The target is a fluoroacetyl-CoA-specific thioesterase-like domain-containing protein from Fusobacteriales, and the sequence may represent a single domain. Its binding site is a mostly helical surface, bordered by strands and loops, that mixes polar and hydrophobic side chains.

Target sequence: MLEVGMKLEVEKLVTDNDTASKAASGAVEVLATPFMIAWMEEASLHLAQKGLENGLTTVGTEVNIKHLKGTLVGKTVKIVSVLREIDRKKLVFDVEALEDGVVVGTGTHTRFIIDPVKFYEKLKNAK

Starting nanobody (VHH): QVQLQESGGGLVQAGGSLKLSCTASGLTIYTYVMGWFRQIARKKREFVASISWLGGSTNYLDSVKGRFIISRDDAKNTLYLQMNSLKPEDTAVYYCAATPPFPGSSRNYSYLYWGQGTQVTVSS

A model of the two together, with the target as the first chain:
């Protein structure tokens, strides 16, 4: 069951695959903003999934996130998602990314509860 | 509560075959990305194969392509891994895993639900 205040934390190692360009960079690259956002979205998806009825999931509809500080390859980032708001099928998450306790990213993420079979069928049949 | 239960592991001679099964309860595998991972002692868990949701496509670790076949029976809520032409380097604990669809989830190793694993041992 979903409840406001539910929280999920996950640790992510920054690798060469998580940077903006690995072919054009030297030995020093930083975590790319889109990948930090993807980790925040993934954490929010997983948090919601643990409280949803069997057969339901969520889809993302909004990200409003600031990337405040770069993180080098080889460093670990903690991703935190907290369910802040439930309004019918709408879920709003507060999301943070931290390196050694220092906030490197912060913001909100919005997801909607869906039946994935019905959602995909509607998209396939759209005209 | 979600449970993934693997079976079918065991000892097999090199060149032989095994079929692993993973029965899910508390989730409907049709709406999840389902995957097999393996862990060789003292190494990181390694992606082996996945099958996307809604009857989607399959994906394989390069070293098992052509030898391993992932499949599922949605009516039985069961995932399979047919392992052929087994080699000693395939020796590992094999894990069934499930995650809701997300871009890149098939290979990102951040699957949400995991089984307890089944040992596969390939003798030379």
């Amino acid at each position: 069951m979903l409840e406001v205040g539910m929280k999920l934390e996950v640790e992510k190692l920054v690798t060469d695959n998580d940077t903006a360009s690995k072919a054009a960079s030297g030995a020093v690259e930083v975590l790319a903003t889109p990948f930090m956002i993807a980790w925040m979205e993934e954490a929010s998806l997983h948090l919601a999934q643990k409280g949803l009825e069997n057969g339901l999931t969520t889809v993302g509809t909004e990200v409003n996130i600031k990337h405040l500080k770069g993180t080098l390859v080889g460093k670990t980032v903690k991703i935190v998602s907290v369910l802040r708001e439930i309004d019918r099928k709408k879920l709003v998450f507060d999301v943070e990314a931290l390196e050694d306790g220092v906030v490197v990213g912060t913001g909100t993420h919005t997801r909607f509860i869906i039946d994935p079979v019905k959602f995909y069928e509607k998209l396939k049949n759209a005209k | 509560q979600v449970q993934l239960q693997e079976s079918g592991g065991g000892l097999v001679q090199a060149g032989g075959s095994l079929k692993l099964s993973c029965t899910a309860s508390g989730l409907t595998i049709y709406t999840y990305v389902m995957g097999w991972f393996r862990q060789i002692a003292r190494k990181k868990r390694e992606f082996v194969a996945s099958i996307s949701w809604l009857g989607g496509s399959t994906n394989y670790l390069d070293s098992v392509k052509g030898r391993f076949i992932i499949s599922r029976d949605d009516a039985k809520n069961t995932l399979y891994l047919q392992m052929n032409s087994l080699k000693p380097e395939d020796t590992a604990v094999y894990y069934c895993a499930a995650t809701p669809p997300f871009p890149g989830s098939s290979r990102n190793y951040s699957y949400l639900y995991w089984g307890q694993g089944t040992q596969v041992t390939v003798s030379s």

Numbering is sequential along each chain and follows no antibody scheme. All structures and outcomes are computed, and none comes from an experiment. Each candidate is built from, and compared with, the best design so far, called the working design.

Initially, the binder's CDR3 lies against the target helix carrying E42, L45, H46 and Q49. CDR1 reaches target Q49, N54, P116 and V117, while CDR2 meets target P116 and Y120.

## Candidate 1

T31M/W53F/T99I/F102H is strongly disfavored by the calculation. In the working design, binder T31 and W53 rest on target P116, T99 hydrogen-bonds to target H46, and F102 lies against target A38, E41, E42 and L45. Isoleucine cannot form that side-chain bond, and histidine is more polar than phenylalanine. The candidate has no reliable pose, and the four effects cannot be separated.

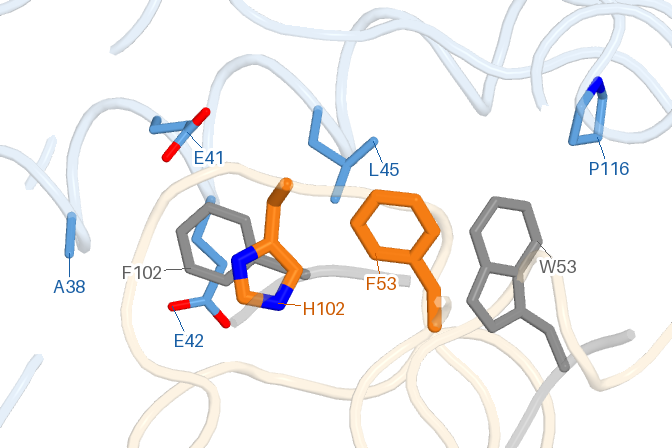
Binder edits F102H and W53F near target A38, E41, E42, L45 and P116, with old side chains gray, new ones orange and target residues blue. Here and below, any dashes link polar atoms that lie close in one sampled model; the text follows the consensus of the predictions, so the two can differ.

## Candidate 2

With T99V/F102Y/S110R/L112V, predicted affinity falls sharply. Valine removes the hydroxyl that binder T99 offers target H46, and shortens L112, which sits against target H46, Q49 and K50. F102 gains a hydroxyl, and the marginal contact at S110 acquires a bulky cation. Any of these could contribute, and no dependable pose emerges to distinguish them.

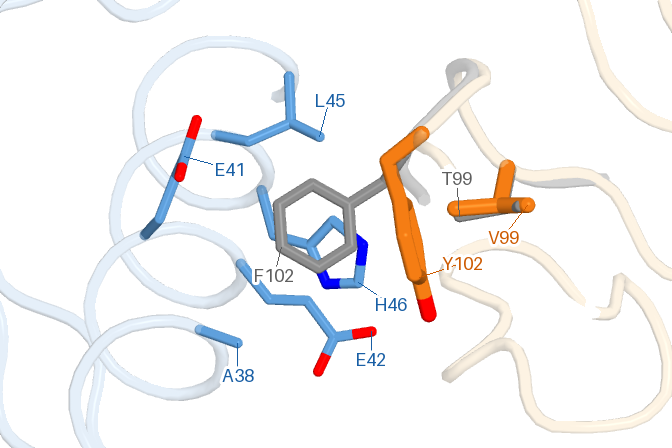
F102Y and T99V, overlaid on the working design's pose, with target A38, E41, E42, L45 and H46.

## Candidate 3

L112N alone causes a large decrease in predicted affinity. This CDR3 leucine lies against target H46, Q49 and K50, whereas the asparagine variant cannot be placed with confidence. Although those target residues are polar, their ring and methylene groups offer nonpolar surface, which leucine probably covers better than an amide does.

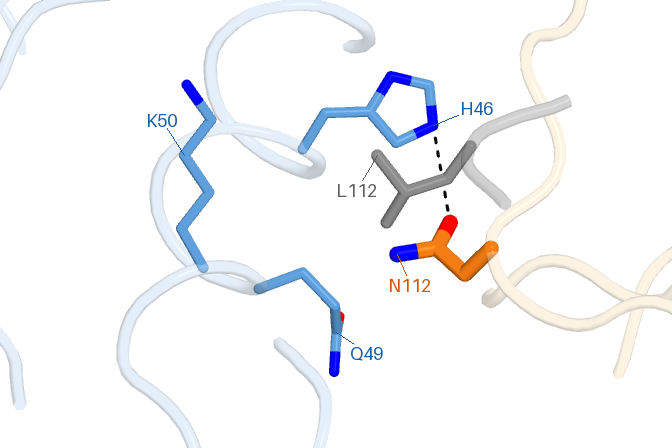
L112N beside target H46, Q49 and K50.

## Candidate 4

The calculation strongly disfavors L27M/P100G. Binder L27 in CDR1 only grazes target N54, but P100 in CDR3 nestles against target L45, H46 and Q49. Glycine removes the ring and loosens the backbone, a plausible reason why the pose becomes uncertain, although an effect of L27M is not excluded.

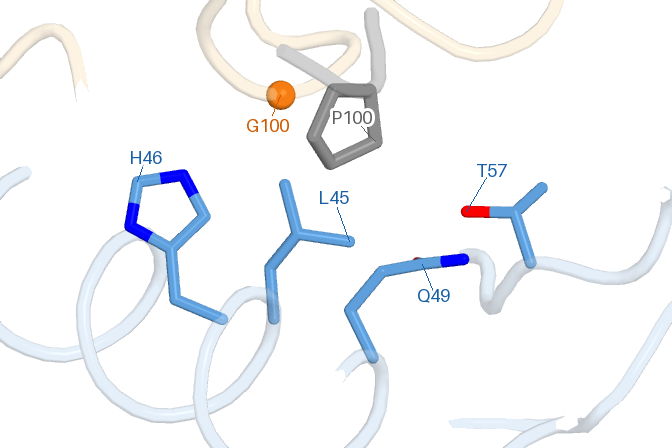
P100G with target L45, H46, Q49 and T57.

## Candidate 5

Predicted affinity drops steeply for L27Y/L112I. Tyrosine adds bulk at the edge near target N54, while isoleucine keeps position 112 hydrophobic but moves its branch toward the backbone. No trustworthy pose results. The fit against target H46, Q49 and K50 may depend on leucine's shape, but L27Y could equally be responsible.

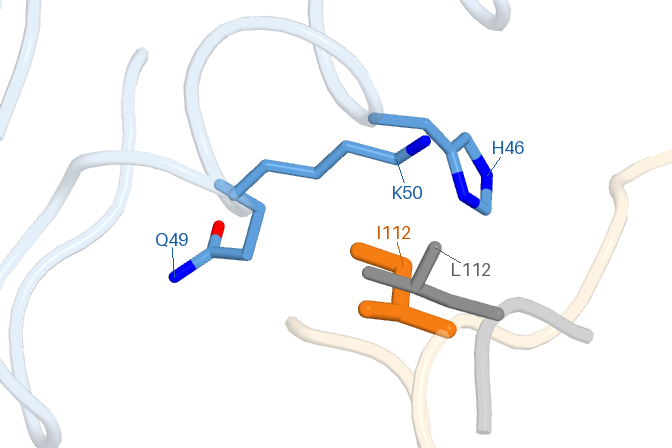
L112I next to target H46, Q49 and K50.

## Candidate 6

S110G leaves predicted affinity essentially unchanged. The CDR3 serine makes only glancing contact with target K12, E42 and H46, and glycine forms backbone hydrogen bonds to E42 and H46. These bring no net advantage, perhaps because added flexibility offsets them. The working design keeps serine.

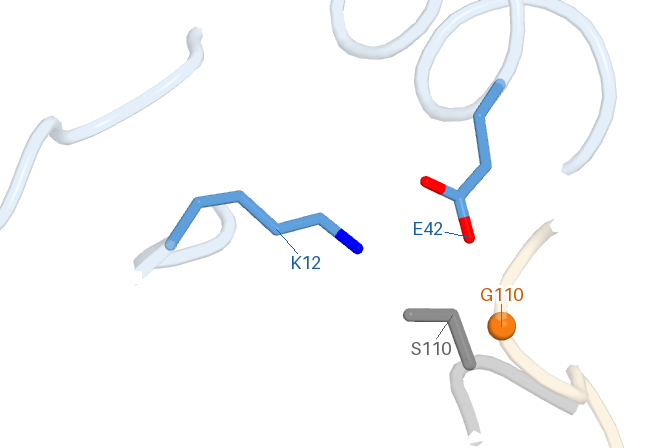
S110G near target K12 and E42.

## Candidate 7

L27M/Y32L is heavily disfavored by the calculation and yields no reliable pose. Binder Y32 in CDR1 both leans on target Q49 and hydrogen-bonds to it, and leucine has neither the ring nor the hydroxyl. That loss is a reasonable explanation, but L27M also appears in candidate 4 and may contribute to both results.

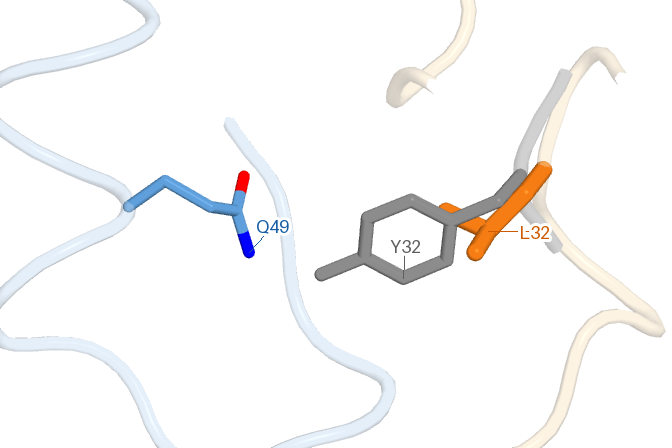
Y32L beside target Q49.

## Candidate 8

For Y113R, predicted affinity decreases markedly. The CDR3 tyrosine only brushes target Q49 and K50, yet the arginine variant has no well-defined pose. Such light contacts do not explain the size of the effect. Repulsion from target K50 or lost support for the binder's loop are possibilities.

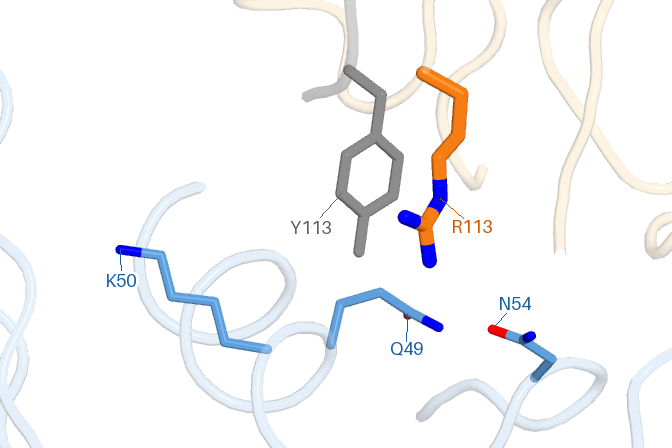
Y113R with target Q49, K50 and N54.

## Candidate 9

The calculation is indifferent to G26T. Glycine and threonine at this CDR1 position both skim target N54, suggesting room for a small side chain but little to gain from it. The edit is not carried forward.

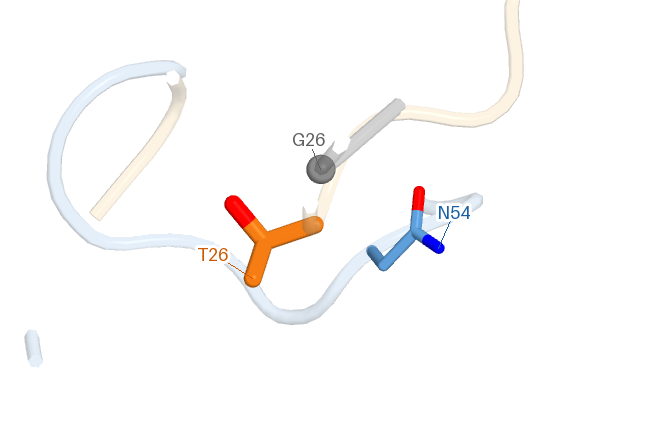
G26T near target N54.

## Candidate 10

Predicted affinity holds about level with Y30L. Binder Y30 rests on target V117, while leucine makes no persistent contact. Elsewhere, binder S110 gains a backbone hydrogen bond to target E42, and F102 loses its contact with E42. The CDR1 tyrosine appears dispensable, but the working design stays as it is.

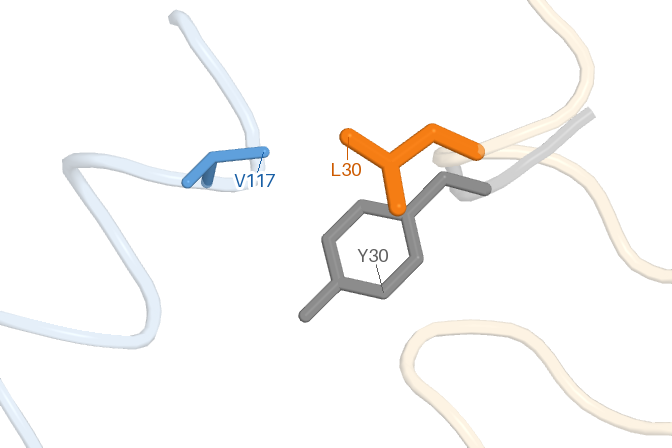
Y30L beside target V117.

## Candidate 11

T99N/N108G is favored by the calculation and becomes the working design. Asparagine at binder position 99 preserves the hydrogen bond to target H46, while glycine at 108 gives up a faint contact with target E42.

The pose also shifts. Binder Y30 leaves target V117, and F102 moves off target E42 and L45 and gains V59 and F119, in a patch that includes T57 and I114. This more hydrophobic setting plausibly suits a phenyl ring better. Neither edit is tested alone, so the gain belongs to the pair.

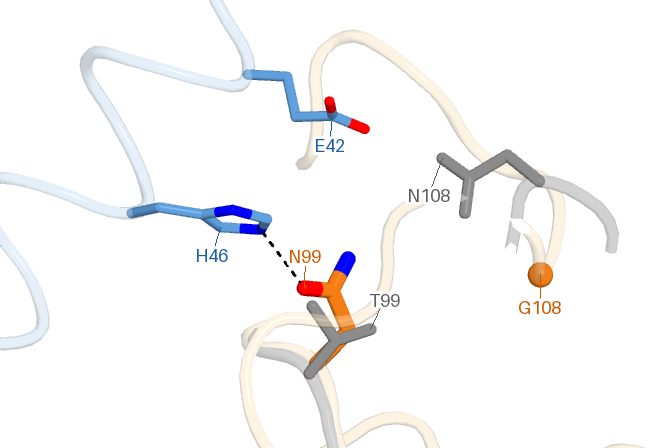
T99N and N108G with target E42 and H46.

## Candidate 12

F102L/G104D/S110T/L112P lowers predicted affinity substantially. Leucine removes the binder's aromatic ring from target T57, V59, I114 and F119, and threonine alters S110, which now hydrogen-bonds to target K12. Proline replaces the leucine against target H46, Q49 and K50. G104 has no stable contact, although aspartate could restrict the loop. Without a credible pose, the cause remains unassigned.

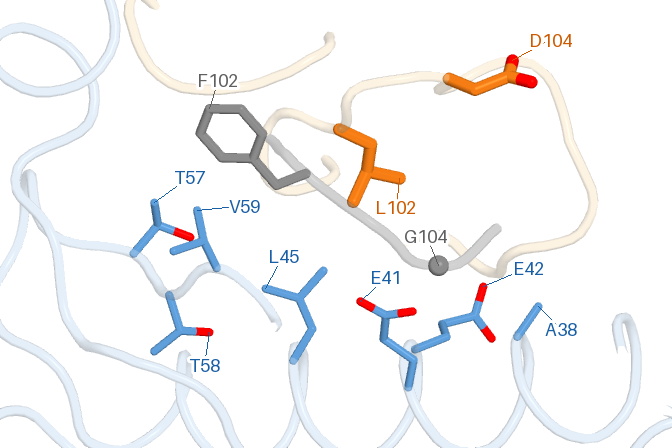
F102L and G104D, overlaid on the working design's pose, with target A38, E41, E42, L45, T57, T58 and V59.

## Candidate 13

Predicted affinity rises with Y30R/L54T/G108N/Y109R, and all four edits enter the working design. The restored binder N108 hydrogen-bonds to target E42, where glycine had no lasting contact. Binder R30 lightly touches target V117, T54 keeps leucine's contact with target Y120, and W53 gains contact with V117. Position 109 stays clear of the target with either side chain.

The new hydrogen bond and broader tryptophan contact may account for the gain, but no edit is isolated. The reversion shows that the shifted design does not need glycine at 108.

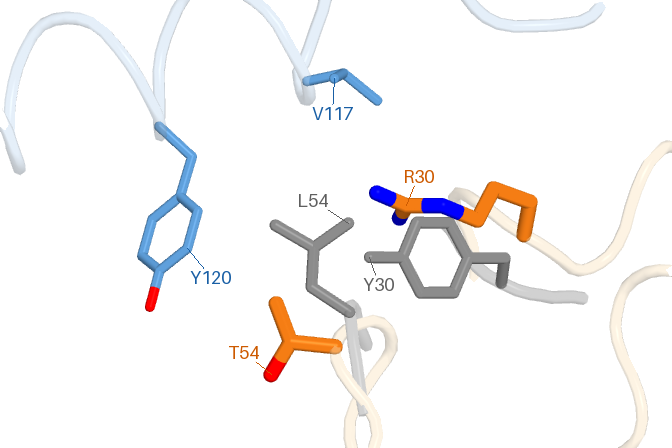
L54T and Y30R near target V117 and Y120.

## Candidate 14

R107S/L112D brings a steep fall in predicted affinity, leaving no dependable pose. Binder R107 in CDR3 hydrogen-bonds to the backbone of target N17 and lies against target F35, and serine is probably too short for either role. Aspartate puts a charge where leucine covered target H46, Q49 and K50. This is consistent with L112N, although both edits may matter.

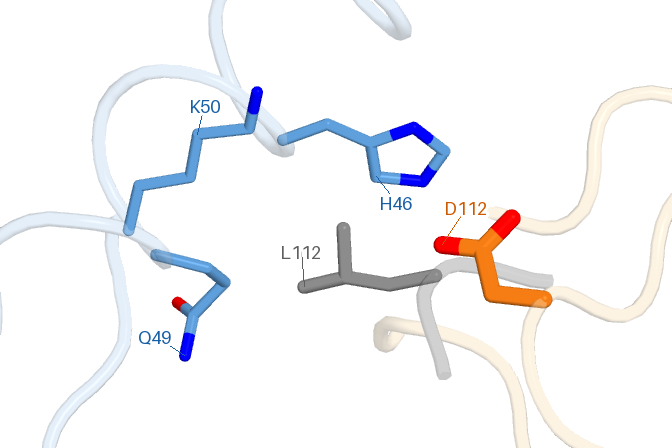
L112D with target H46, Q49 and K50.

## Candidate 15

The calculation ranks R30I/N99S/R107G/R109Y as strongly disfavored. Glycine removes the binder side chain that reaches target N17 and F35, and serine shortens the partner of target H46. Binder R30 and R109 have little or no contact to lose, though replacing three arginines reduces positive charge considerably. The pose is unresolved, so R107G is a suspect without being an established cause.

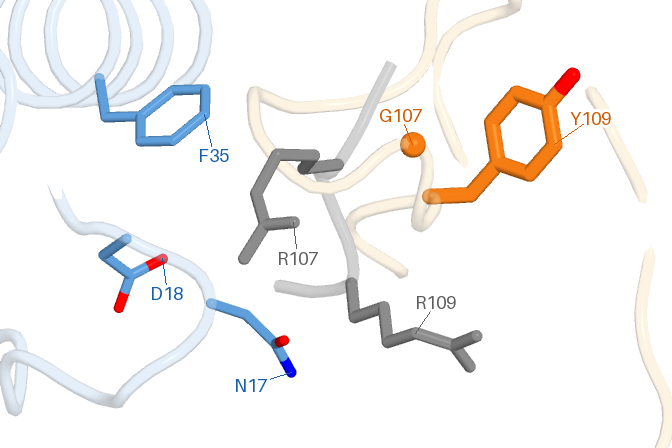
R107G and R109Y with target N17, D18 and F35.

## Candidate 16

With G55D in the binder's CDR2, predicted affinity increases, and the edit is kept. Neither glycine nor aspartate makes a steady contact with the target, so direct contacts do not explain the result. An effect on the loop carrying binder W53 and T54, or longer-range electrostatics, is possible.

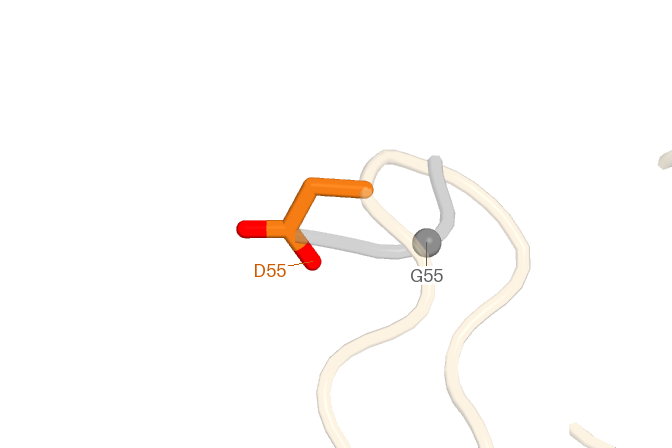
Binder edit G55D, with no target residue close enough to be drawn.

## Final design

Candidate 16 is the best design overall, carrying Y30R/L54T/G55D/T99N/Y109R relative to the start. It is far more favored by the calculation than the starting nanobody, and its interface is predicted with confidence.

Final sequence: QVQLQESGGGLVQAGGSLKLSCTASGLTIRTYVMGWFRQIARKKREFVASISWTDGSTNYLDSVKGRFIISRDDAKNTLYLQMNSLKPEDTAVYYCAANPPFPGSSRNRSYLYWGQGTQVTVSS

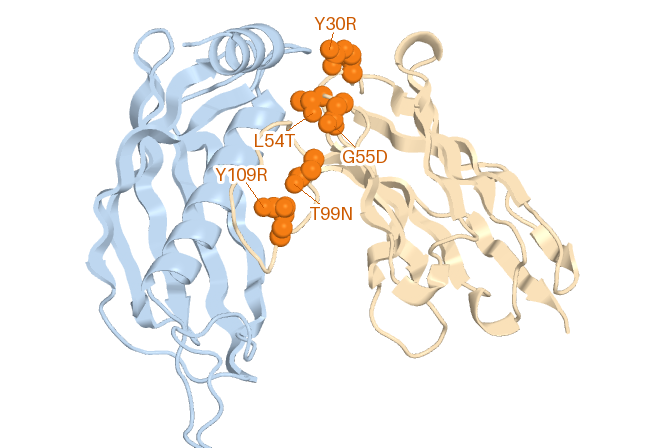
The final complex, with the target pale blue, the binder pale orange and side chains that differ from the start as orange spheres.

## What the predictions favor

At target L45, H46, Q49 and K50, the predictions favor nonpolar packing alongside hydrogen bonds. Binder P100 and L112 supply the packing, N99 bonds to H46, and the aromatic Y32 bonds to Q49. Leucine at 112 has the most direct support, since asparagine alone is strongly disfavored and every other replacement occurs in a disfavored candidate.

A second, largely hydrophobic region suits rings. In the final model, binder P101 meets target T57 and P116, and F102 covers T57, I114, P116 and F119. Binder W53 spans target P116, V117 and Y120, flanked by the smaller T31 and T54.

Polar side chains complete the interface. Binder R107 lies on target F35, while N108 rests on target W39 and bonds through its backbone to K12. Binder S110 bonds to target K12 and, through its backbone, to E42, and binder T28 bonds to target N54.

The predictions argue against a polar residue at binder position 112 or arginine at 113. More tentatively, because the evidence comes from combined edits, they discourage replacing L27, Y32, P100 or F102, shortening R107, or making position 99 nonpolar. Positions 26, 30 and 110 tolerate the single edits tried in the starting design, and aspartate is favored at binder position 55 despite making no steady contact.